Student: The target is transcription elongation factor GreAB from Bacteroidota: MVRQGKDKRPVCSFYSGSGQDQLIVLGALRIYSTIQSIFLTLIALEMKDNIQITELDYVRLCGLVNSVKNLKTVELKNLSFLGEEIKRAERVSSEQIAPDFVTMNSQVEVIDLDTGRPMVVKLVYPKNADFKVGNISVLSPLGAALLGYRTGSIISFEVPKGIKRMEIKRILYQPEANGEYLV

The starting nanobody, numbered sequentially, is: QVQLQESGGGLVQAGGSLRLSCAKSGRTYDIFYVGWFRQAPGKEREFVAAINESNGKTNYADSVKGRFTILRDKGMNTAYLQMNSLEPEDTAVYYCAADTLGSMFLIDDLFWGQGTQVTVSS

This is the structural model for those sequences.
């Protein structure tokens, strides 16, 4: 996907498992149903939290797409989800991102809304995942749900029992807030 | 859904060895980690060992490092716990666990087997 002359920031293609096949099934008699679906989708998009991602994290995540092989089905789903979130995200410089947004390598306290139990996790690239110290991959369900969201956001992800909801209570460490713009 | 079945428990003298097996079935392609926990009478279930299904990296509780080894056979959908130099303190019910969230510490959201008893006599 190439844009001429207007946007000099890198553009990456994420793998997407969601097709636009629904338009193929629609005939003229289904235009009414399609318009309602589009309208509900637009309302849902307007109700989503604004998310921010640094230009550096954007570029590195694009590189991740090209470097990962043999992903699990859930990892492919989460990569597709990340691609959609990153497309809607406001891209900002590392020096300008607000300190209350989750960036790559941020350490975050979350609250499990089902149990009330707090936990501390660090959002990392897959090669650095280590559950023993709380390092979670950005391709995991929780990791993919965290990136770009701010303190106070309620995030959701699939678990075996359904949908788990967690609140981002606070960011304990954000590299950018500590002047670490290249980590 | 993921189903787990442990086997290989039993009675062994101190200093001995056992190998536990965990057969996995169902949607096993989505598993991030397979691991073992144990629960002694009157105690809470504690982490023993885990293996990352994608890259094969392992993690162990400090109490079992150097004595226990987690292994896998991806072709057979089976994980193993090789337990050497067993001590009476290793006596417990051992549970296989599977994690589909990449967050092995979310214990309430793991898939669990029924457990297998290991008894180490002195």
């Amino acid at each position: 996907m190439v844009r001429q002359g207007k946007d000099k920031r890198p553009v990456c293609s994420f793998y997407s498992g969601s097709g636009q096949d629904q338009l193929i099934v629609l005939g003229a008699l289904r235009i009414y149903s399609t318009i309602q679906s589009i309208f509900l989708t637009l309302i849902a998009l307007e109700m989503k939290d604004n998310i921010q991602i640094t230009e550096l994290d954007y570029v590195r995540l694009c590189g991740l797409v090209n470097s990962v092989k043999n992903l699990k089905t859930v990892e492919l789903k989460n990569l597709s989800f990340l691609g959609e979130e990153i497309k809607r995200a406001e891209r900002v410089s590392s020096e300008q991102i607000a300190p209350d947004f989750v960036t790559m390598n941020s350490q975050v306290e979350v609250i499990d809304l089902d149990t009330g139990r707090p936990m501390v996790v660090k959002l990392v690239y897959p090669k650095n995942a280590d559950f023993k110290v709380g390092n979670i991959s950005v391709l995991s369900p929780l990791g993919a749900a965290l990136l770009g969201y701010r303190t106070g956001s309620i995030i959701s992800f699939e678990v075996p029992k359904g949908i788990k909801r967690m609140e981002i209570k606070r960011i304990l460490y954000q590299p950018e807030a500590n002047g670490e713009y290249l980590v | 859904q993921v189903q787990l079945q442990e086997s290989g428990g039993g009675l062994v003298q101190a200093g001995g060895s056992l190998r536990l097996s965990c057969a996995k079935s169902g949607r096993t392609y989505d598993i991030f980690y397979v691991g073992w926990f144990r629960q002694a009478p009157g105690k809470e279930r504690e982490f023993v060992a885990a293996i990352n299904e994608s890259n094969g990296k392992t993690n162990y509780a400090d109490s079992v490092k150097g004595r226990f080894t987690i292994l896998r056979d991806k072709g057979m959908n089976t994980a193993y716990l090789q337990m050497n130099s067993l001590e009476p303190e290793d006596t417990a019910v051992y549970y296989c666990a599977a994690d589909t969230l990449g967050s092995m510490f979310l214990i309430d959201d793991l898939f669990w087997g029924q457990g297998t008893q290991v008894t180490v006599s002195s």

Tutor: All the structures and binding effects here are computed rather than measured.

Student: The binder's S54, in CDR2, only grazes target K72 and E75. Would S54D improve our hit?

Tutor: Yes, a predicted improvement. D54 forms a salt bridge with target K72, a charge pairing serine cannot offer, which probably explains the gain. This becomes the template, our best design so far.

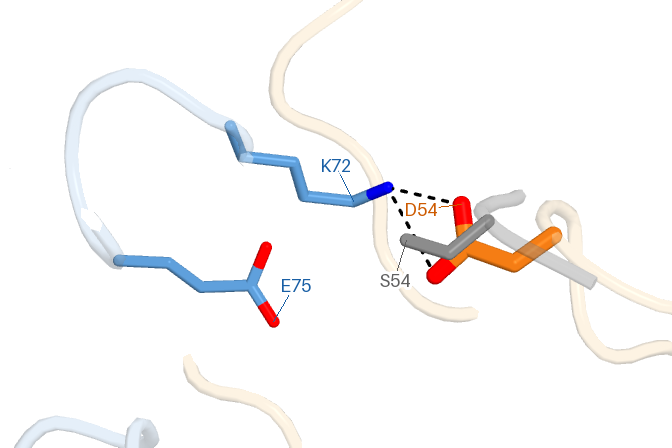
S54D beside target K72 and E75, with old side chains gray, new ones orange and target residues blue. Each close-up shows one of several predicted models, with close polar atoms joined by dashes; the description keeps to bonds found in a majority of the models.

Student: In CDR3, L101 rests on target P141, V159 and P160, and F105 on target M119, V121 and I136. Does L101D/F105R leave binding better or worse?

Tutor: Far worse, as predicted. D101 makes only glancing contacts, while R105 keeps target M119 and hydrogen-bonds to the backbone of target F131 and K132. Charges probably suit these nonpolar surfaces poorly.

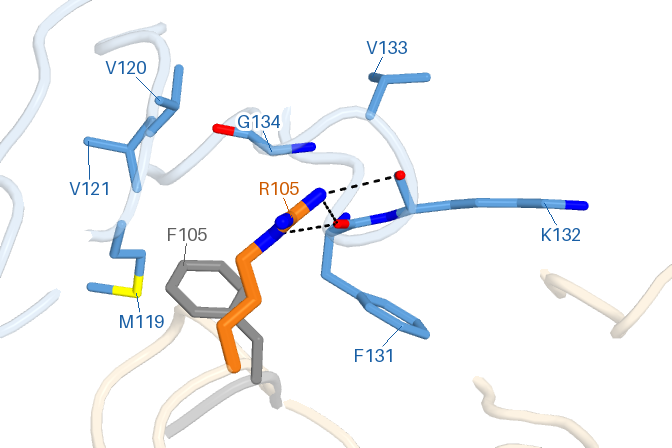
F105R with target M119, V121, F131 and K132.

Student: CDR1's Y29 lies against target K72 and hydrogen-bonds to target L71's backbone. Would Y29E/L101H, which also replaces that leucine, hurt the grip?

Tutor: Yes, it is predicted to weaken binding. E29 hardly reaches target K72, and H101 retains only target P141. Lost packing at either position could be responsible.

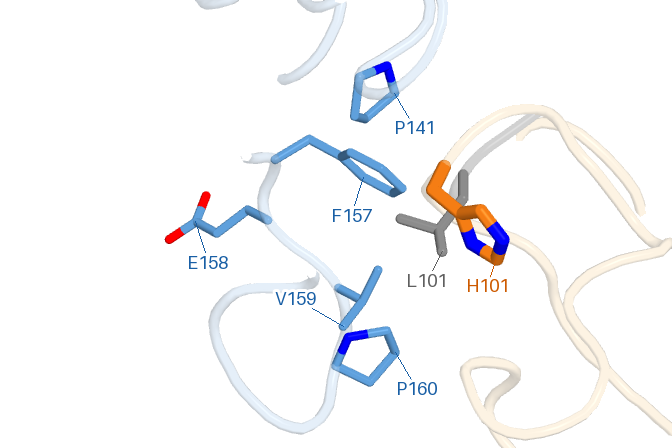
L101H with target P141, V159 and P160.

Student: Next to Y29, D30 hydrogen-bonds to target T73's backbone. What would you expect from Y29I/D30E?

Tutor: Expect much weaker binding. E30 gains a salt bridge with target K72, but I29 has no stable contact and both backbone bonds disappear. The new charge pair apparently cannot compensate.

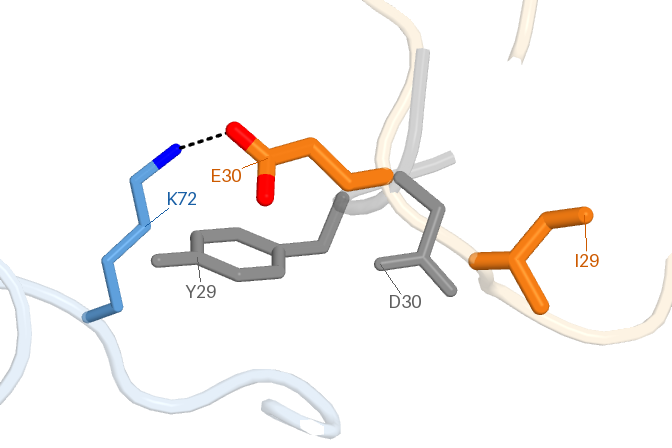
Y29I/D30E near target K72, with the old binder overlaid on the new pose.

Student: D30S/D54S changes the residues holding target T73 and K72. Would it improve on the template?

Tutor: No, a large predicted setback. S30 settles against target E75, S54 has no lasting contact, and binder Y29 and F32 leave target K72. Releasing that lysine probably contributes.

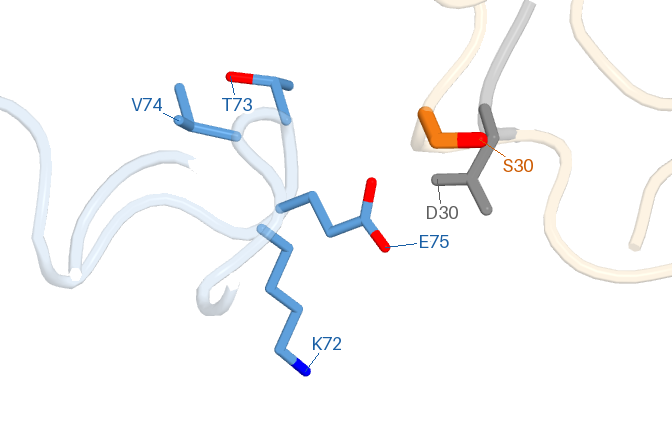
D30S with target K72, T73, V74 and E75.

Student: I31 in CDR1 brushes target K72, and M104 in CDR3 leans on target F131. Is I31D/M104V better or worse?

Tutor: Neither; predicted binding looks about equal, so the template stays. D31 still only brushes target K72, and V104 keeps target F131, suggesting a smaller nonpolar side chain suffices there.

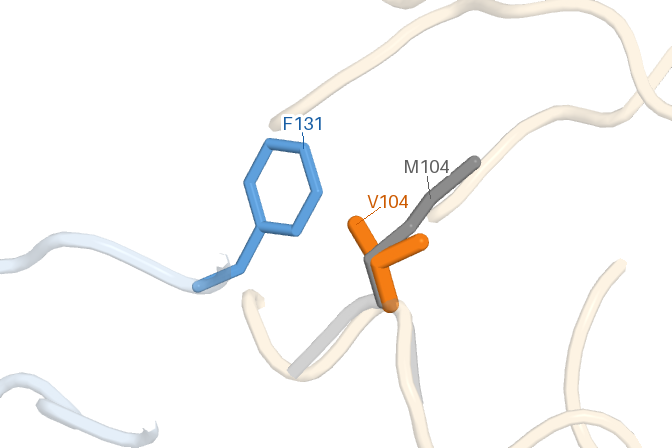
M104V beside target F131.

Student: CDR1's Y33 sits against target F131, and CDR3's F111 against target P160. Would Y33R/F111M hurt the grip?

Tutor: Yes, predicted binding weakens greatly. R33 still meets target F131, but M111 nearly loses target P160 and the pose shifts. Flat rings may fit these partners better than flexible chains.

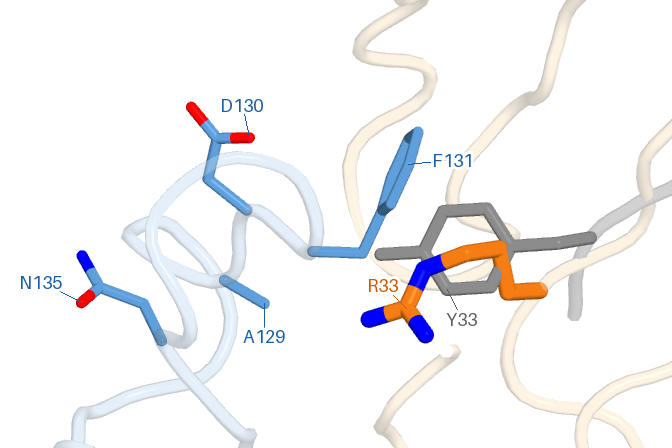
Y33R with target A129, D130, F131 and N135.

Student: What would you expect if D30L/D54G replaced the aspartates bonded to target T73 and K72?

Tutor: Expect far weaker binding. The pose moves, L30 finds target L76 and L139, and G54 makes no consistent contact. The new hydrophobic packing seemingly cannot replace the polar links.

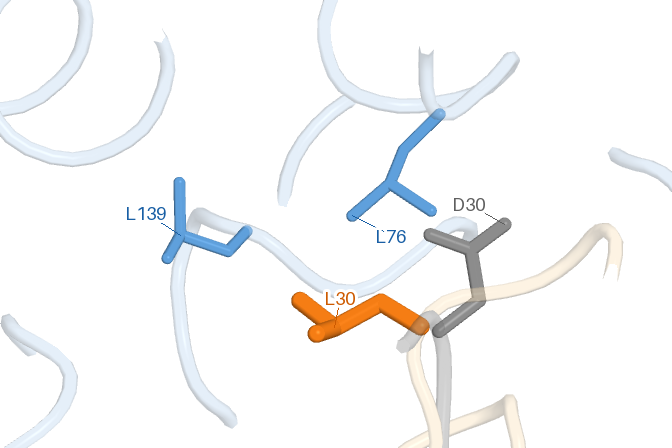
D30L with target L76 and L139, with the old binder overlaid on the new pose.

Student: L101 touches target P141, V159 and P160, and F111 shares that last proline. Would L101F/F111Y improve our hit?

Tutor: Yes, a predicted improvement, and the new template. F101 keeps those partners and adds target F157, while its backbone hydrogen-bonds to target S140 and L142. Y111 stays on target P160. The pose shifts, bringing binder F32 onto target L139, S140 and P141 as CDR1 loses its bonds to target L71 and T73. The larger ring at 101 plausibly fills the hydrophobic patch better, though neither mutation is tried alone.

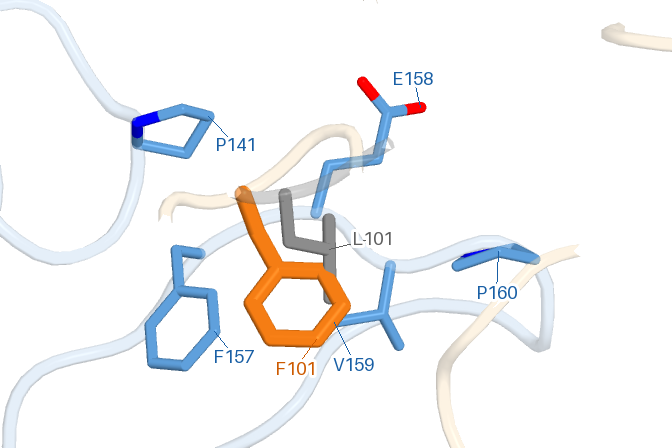
L101F with target P141, F157, V159 and P160.

Student: Y33 now also hydrogen-bonds to the backbone of target D130 and F131, while CDR3's S103 skims target M119, F131 and I136. Is Y33N/S103D better or worse?

Tutor: Much worse in the predictions. N33 scarcely reaches target F131, and D103 presses on target I136. Losing the tyrosine's bonds and placing a charge against isoleucine could both cost binding.

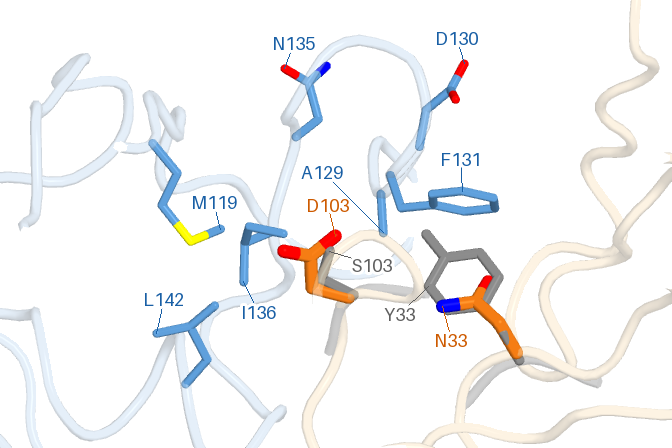
Y33N/S103D with target M119, D130, F131 and I136.

Student: Y29 now lightly touches target V74 and L76, and CDR2's N52 grazes target A129. Would Y29F/N52R hurt the grip?

Tutor: Yes, predicted binding weakens. F29 remains peripheral. R52 hydrogen-bonds to the backbone of target P126 and A129, but binder N55 loses those same bonds, and binder K57 leaves target D130. Arginine may simply displace well-placed neighbors.

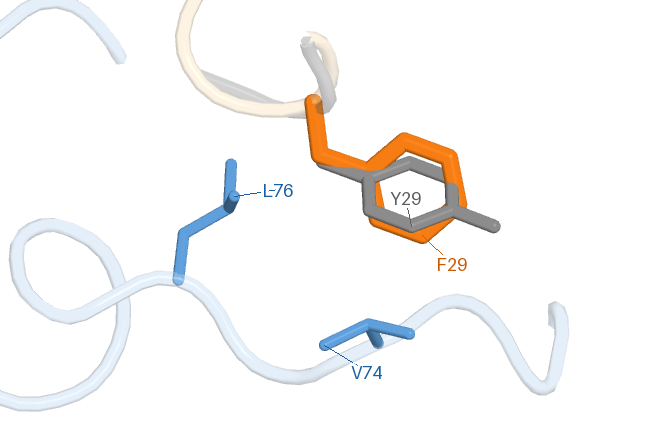
Y29F near target V74 and L76.

Student: F105 now lies on target F131 and K132. What would you expect from F105P?

Tutor: Expect much weaker binding. P105 contacts target M119 instead, the pose shifts, and binder F32 loses target L139, S140 and P141. Proline's constrained backbone may distort CDR3.

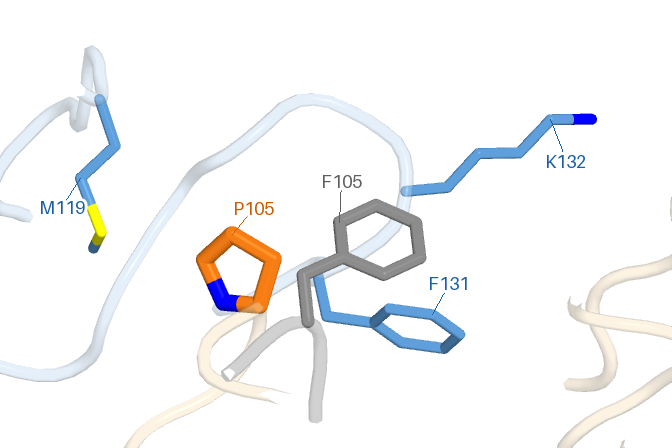
F105P with target M119, F131 and K132.

Student: CDR3's G102 sits just within reach of target F131, I136 and S140. Would G102T improve on the template?

Tutor: No, a large predicted setback. T102 only skims target S140, and binder Y33 and N55 each lose a bond to the target's backbone. The loop probably needs glycine's small size or flexibility here.

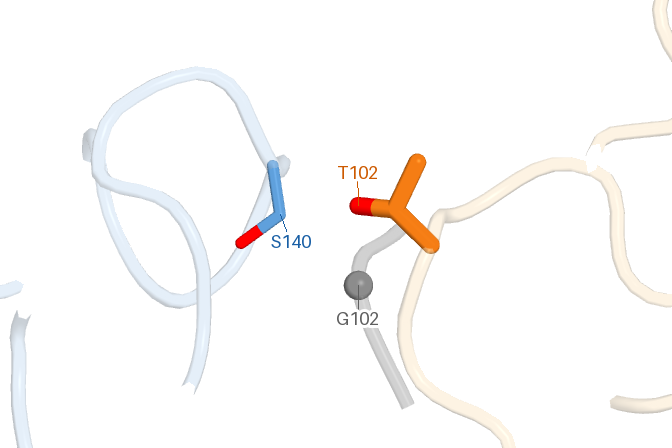
G102T beside target S140.

Student: CDR3's D109 contacts target V159 and forms a salt bridge with target K164, though it lies near the like-charged target D112. Y33 holds target D130 and F131. Is Y33K/D109N better or worse?

Tutor: Far worse, by prediction. K33 touches target F131 without the hydrogen bonds, and N109 keeps only target V159. Any relief from repulsion seems outweighed by the lost bonds and salt bridge.

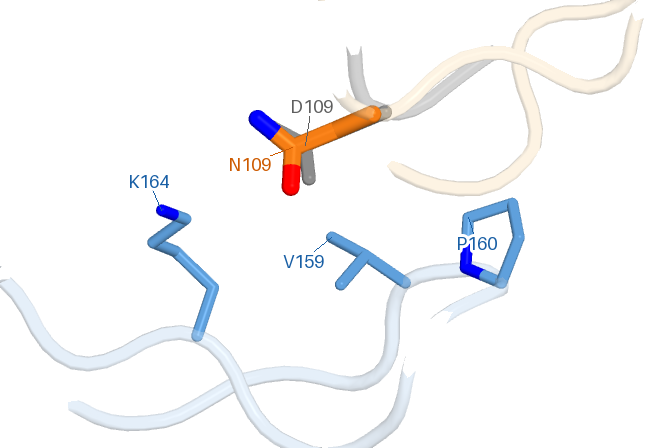
D109N with target V159, P160 and K164.

Student: The backbone of CDR3's D108 hydrogen-bonds to target K161. Would D108T hurt the grip?

Tutor: Yes, predicted binding drops sharply. T108 loses that bond and hardly meets target K161. Aspartate may support the loop's shape or favor the nearby positive charge, but the contacts don't fully explain so large a drop.

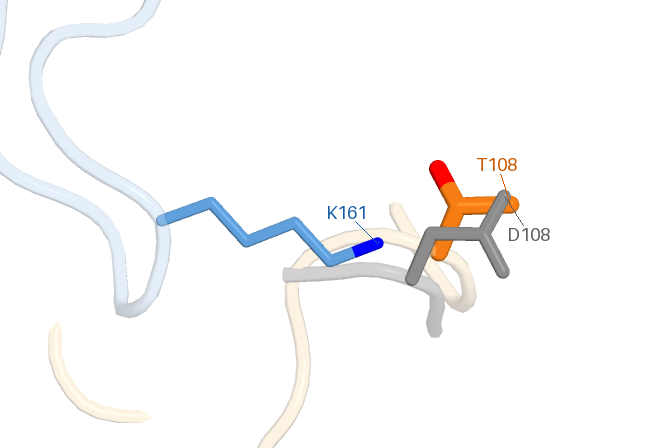
D108T beside target K161.

Student: F105 rests on target F131 and K132, and L106 on target M119 and M166. What would you expect from F105G/L106I?

Tutor: Expect stronger binding, probably, making this the new template. G105 only brushes target F131, and I106 keeps just target M119, so contacts don't explain the gain. Glycine might let the loop relax where proline would restrict it, but isoleucine could also contribute.

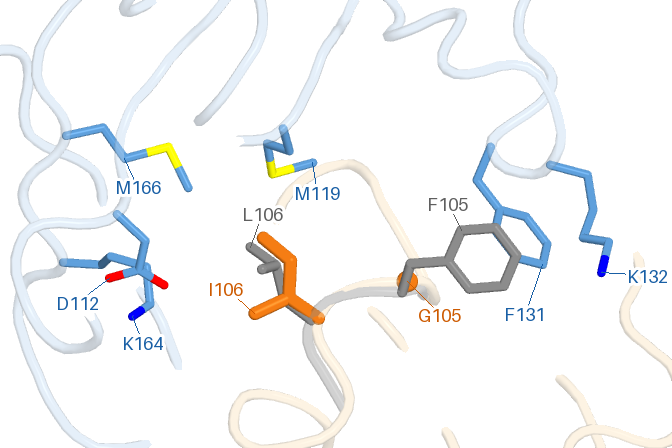
F105G/L106I with target M119, F131, K132 and M166.

Student: Y33 still holds target D130 and F131, and I106 touches target M119. Would Y33L/I106T improve our hit?

Tutor: No, a large predicted setback. The binder adopts a different pose, with L33 on target A44 and M47, and T106 on target S37. Removing the tyrosine's bonds and a nonpolar contact together may leave the original site too weakly held.

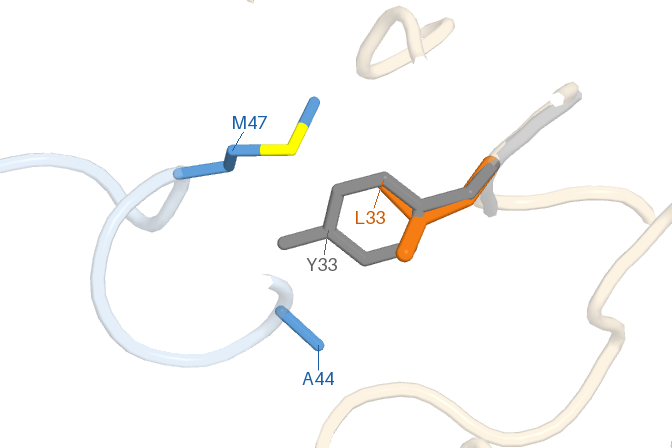
Y33L with target A44 and M47, with the old binder overlaid on the new pose.

Student: Which design is best overall?

Tutor: The one carrying S54D/L101F/F105G/L106I/F111Y, predicted to bind far better than the start, with a confidently modelled interface: QVQLQESGGGLVQAGGSLRLSCAKSGRTYDIFYVGWFRQAPGKEREFVAAINEDNGKTNYADSVKGRFTILRDKGMNTAYLQMNSLEPEDTAVYYCAADTFGSMGIIDDLYWGQGTQVTVSS

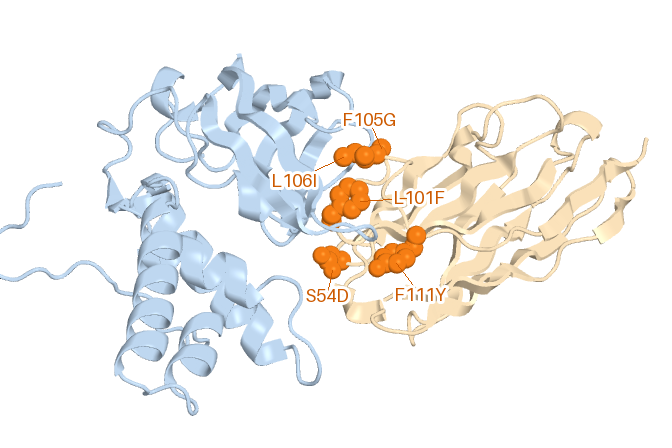
The final complex, target pale blue and binder pale orange, with side chains that differ from the start as orange spheres.

Student: What does this target want from a binder?

Tutor: The predictions favor covering two hydrophobic areas. Target P141, F157, V159 and P160 take aromatic rings at binder 101 and 111, with binder F32 alongside on target L139 to P141. Target F131 is surrounded by binder Y33, F47, A50 and a nonpolar residue at 104. Every design replacing Y33 fares far worse, although each carries a second mutation.

Around these areas, the predictions favor binder N55 bonding to the target's backbone, K57 pairing with target D130, D109 pairing with target K164, and a nonpolar residue at 106 on target M119. Aspartate at 54 helps early, though its salt bridge is absent from the final model. In CDR3, keep G102 and D108, and favor glycine at 105 together with I106.

Avoid proline at 105, and be wary of charges against the nonpolar patches or new contacts that displace existing ones.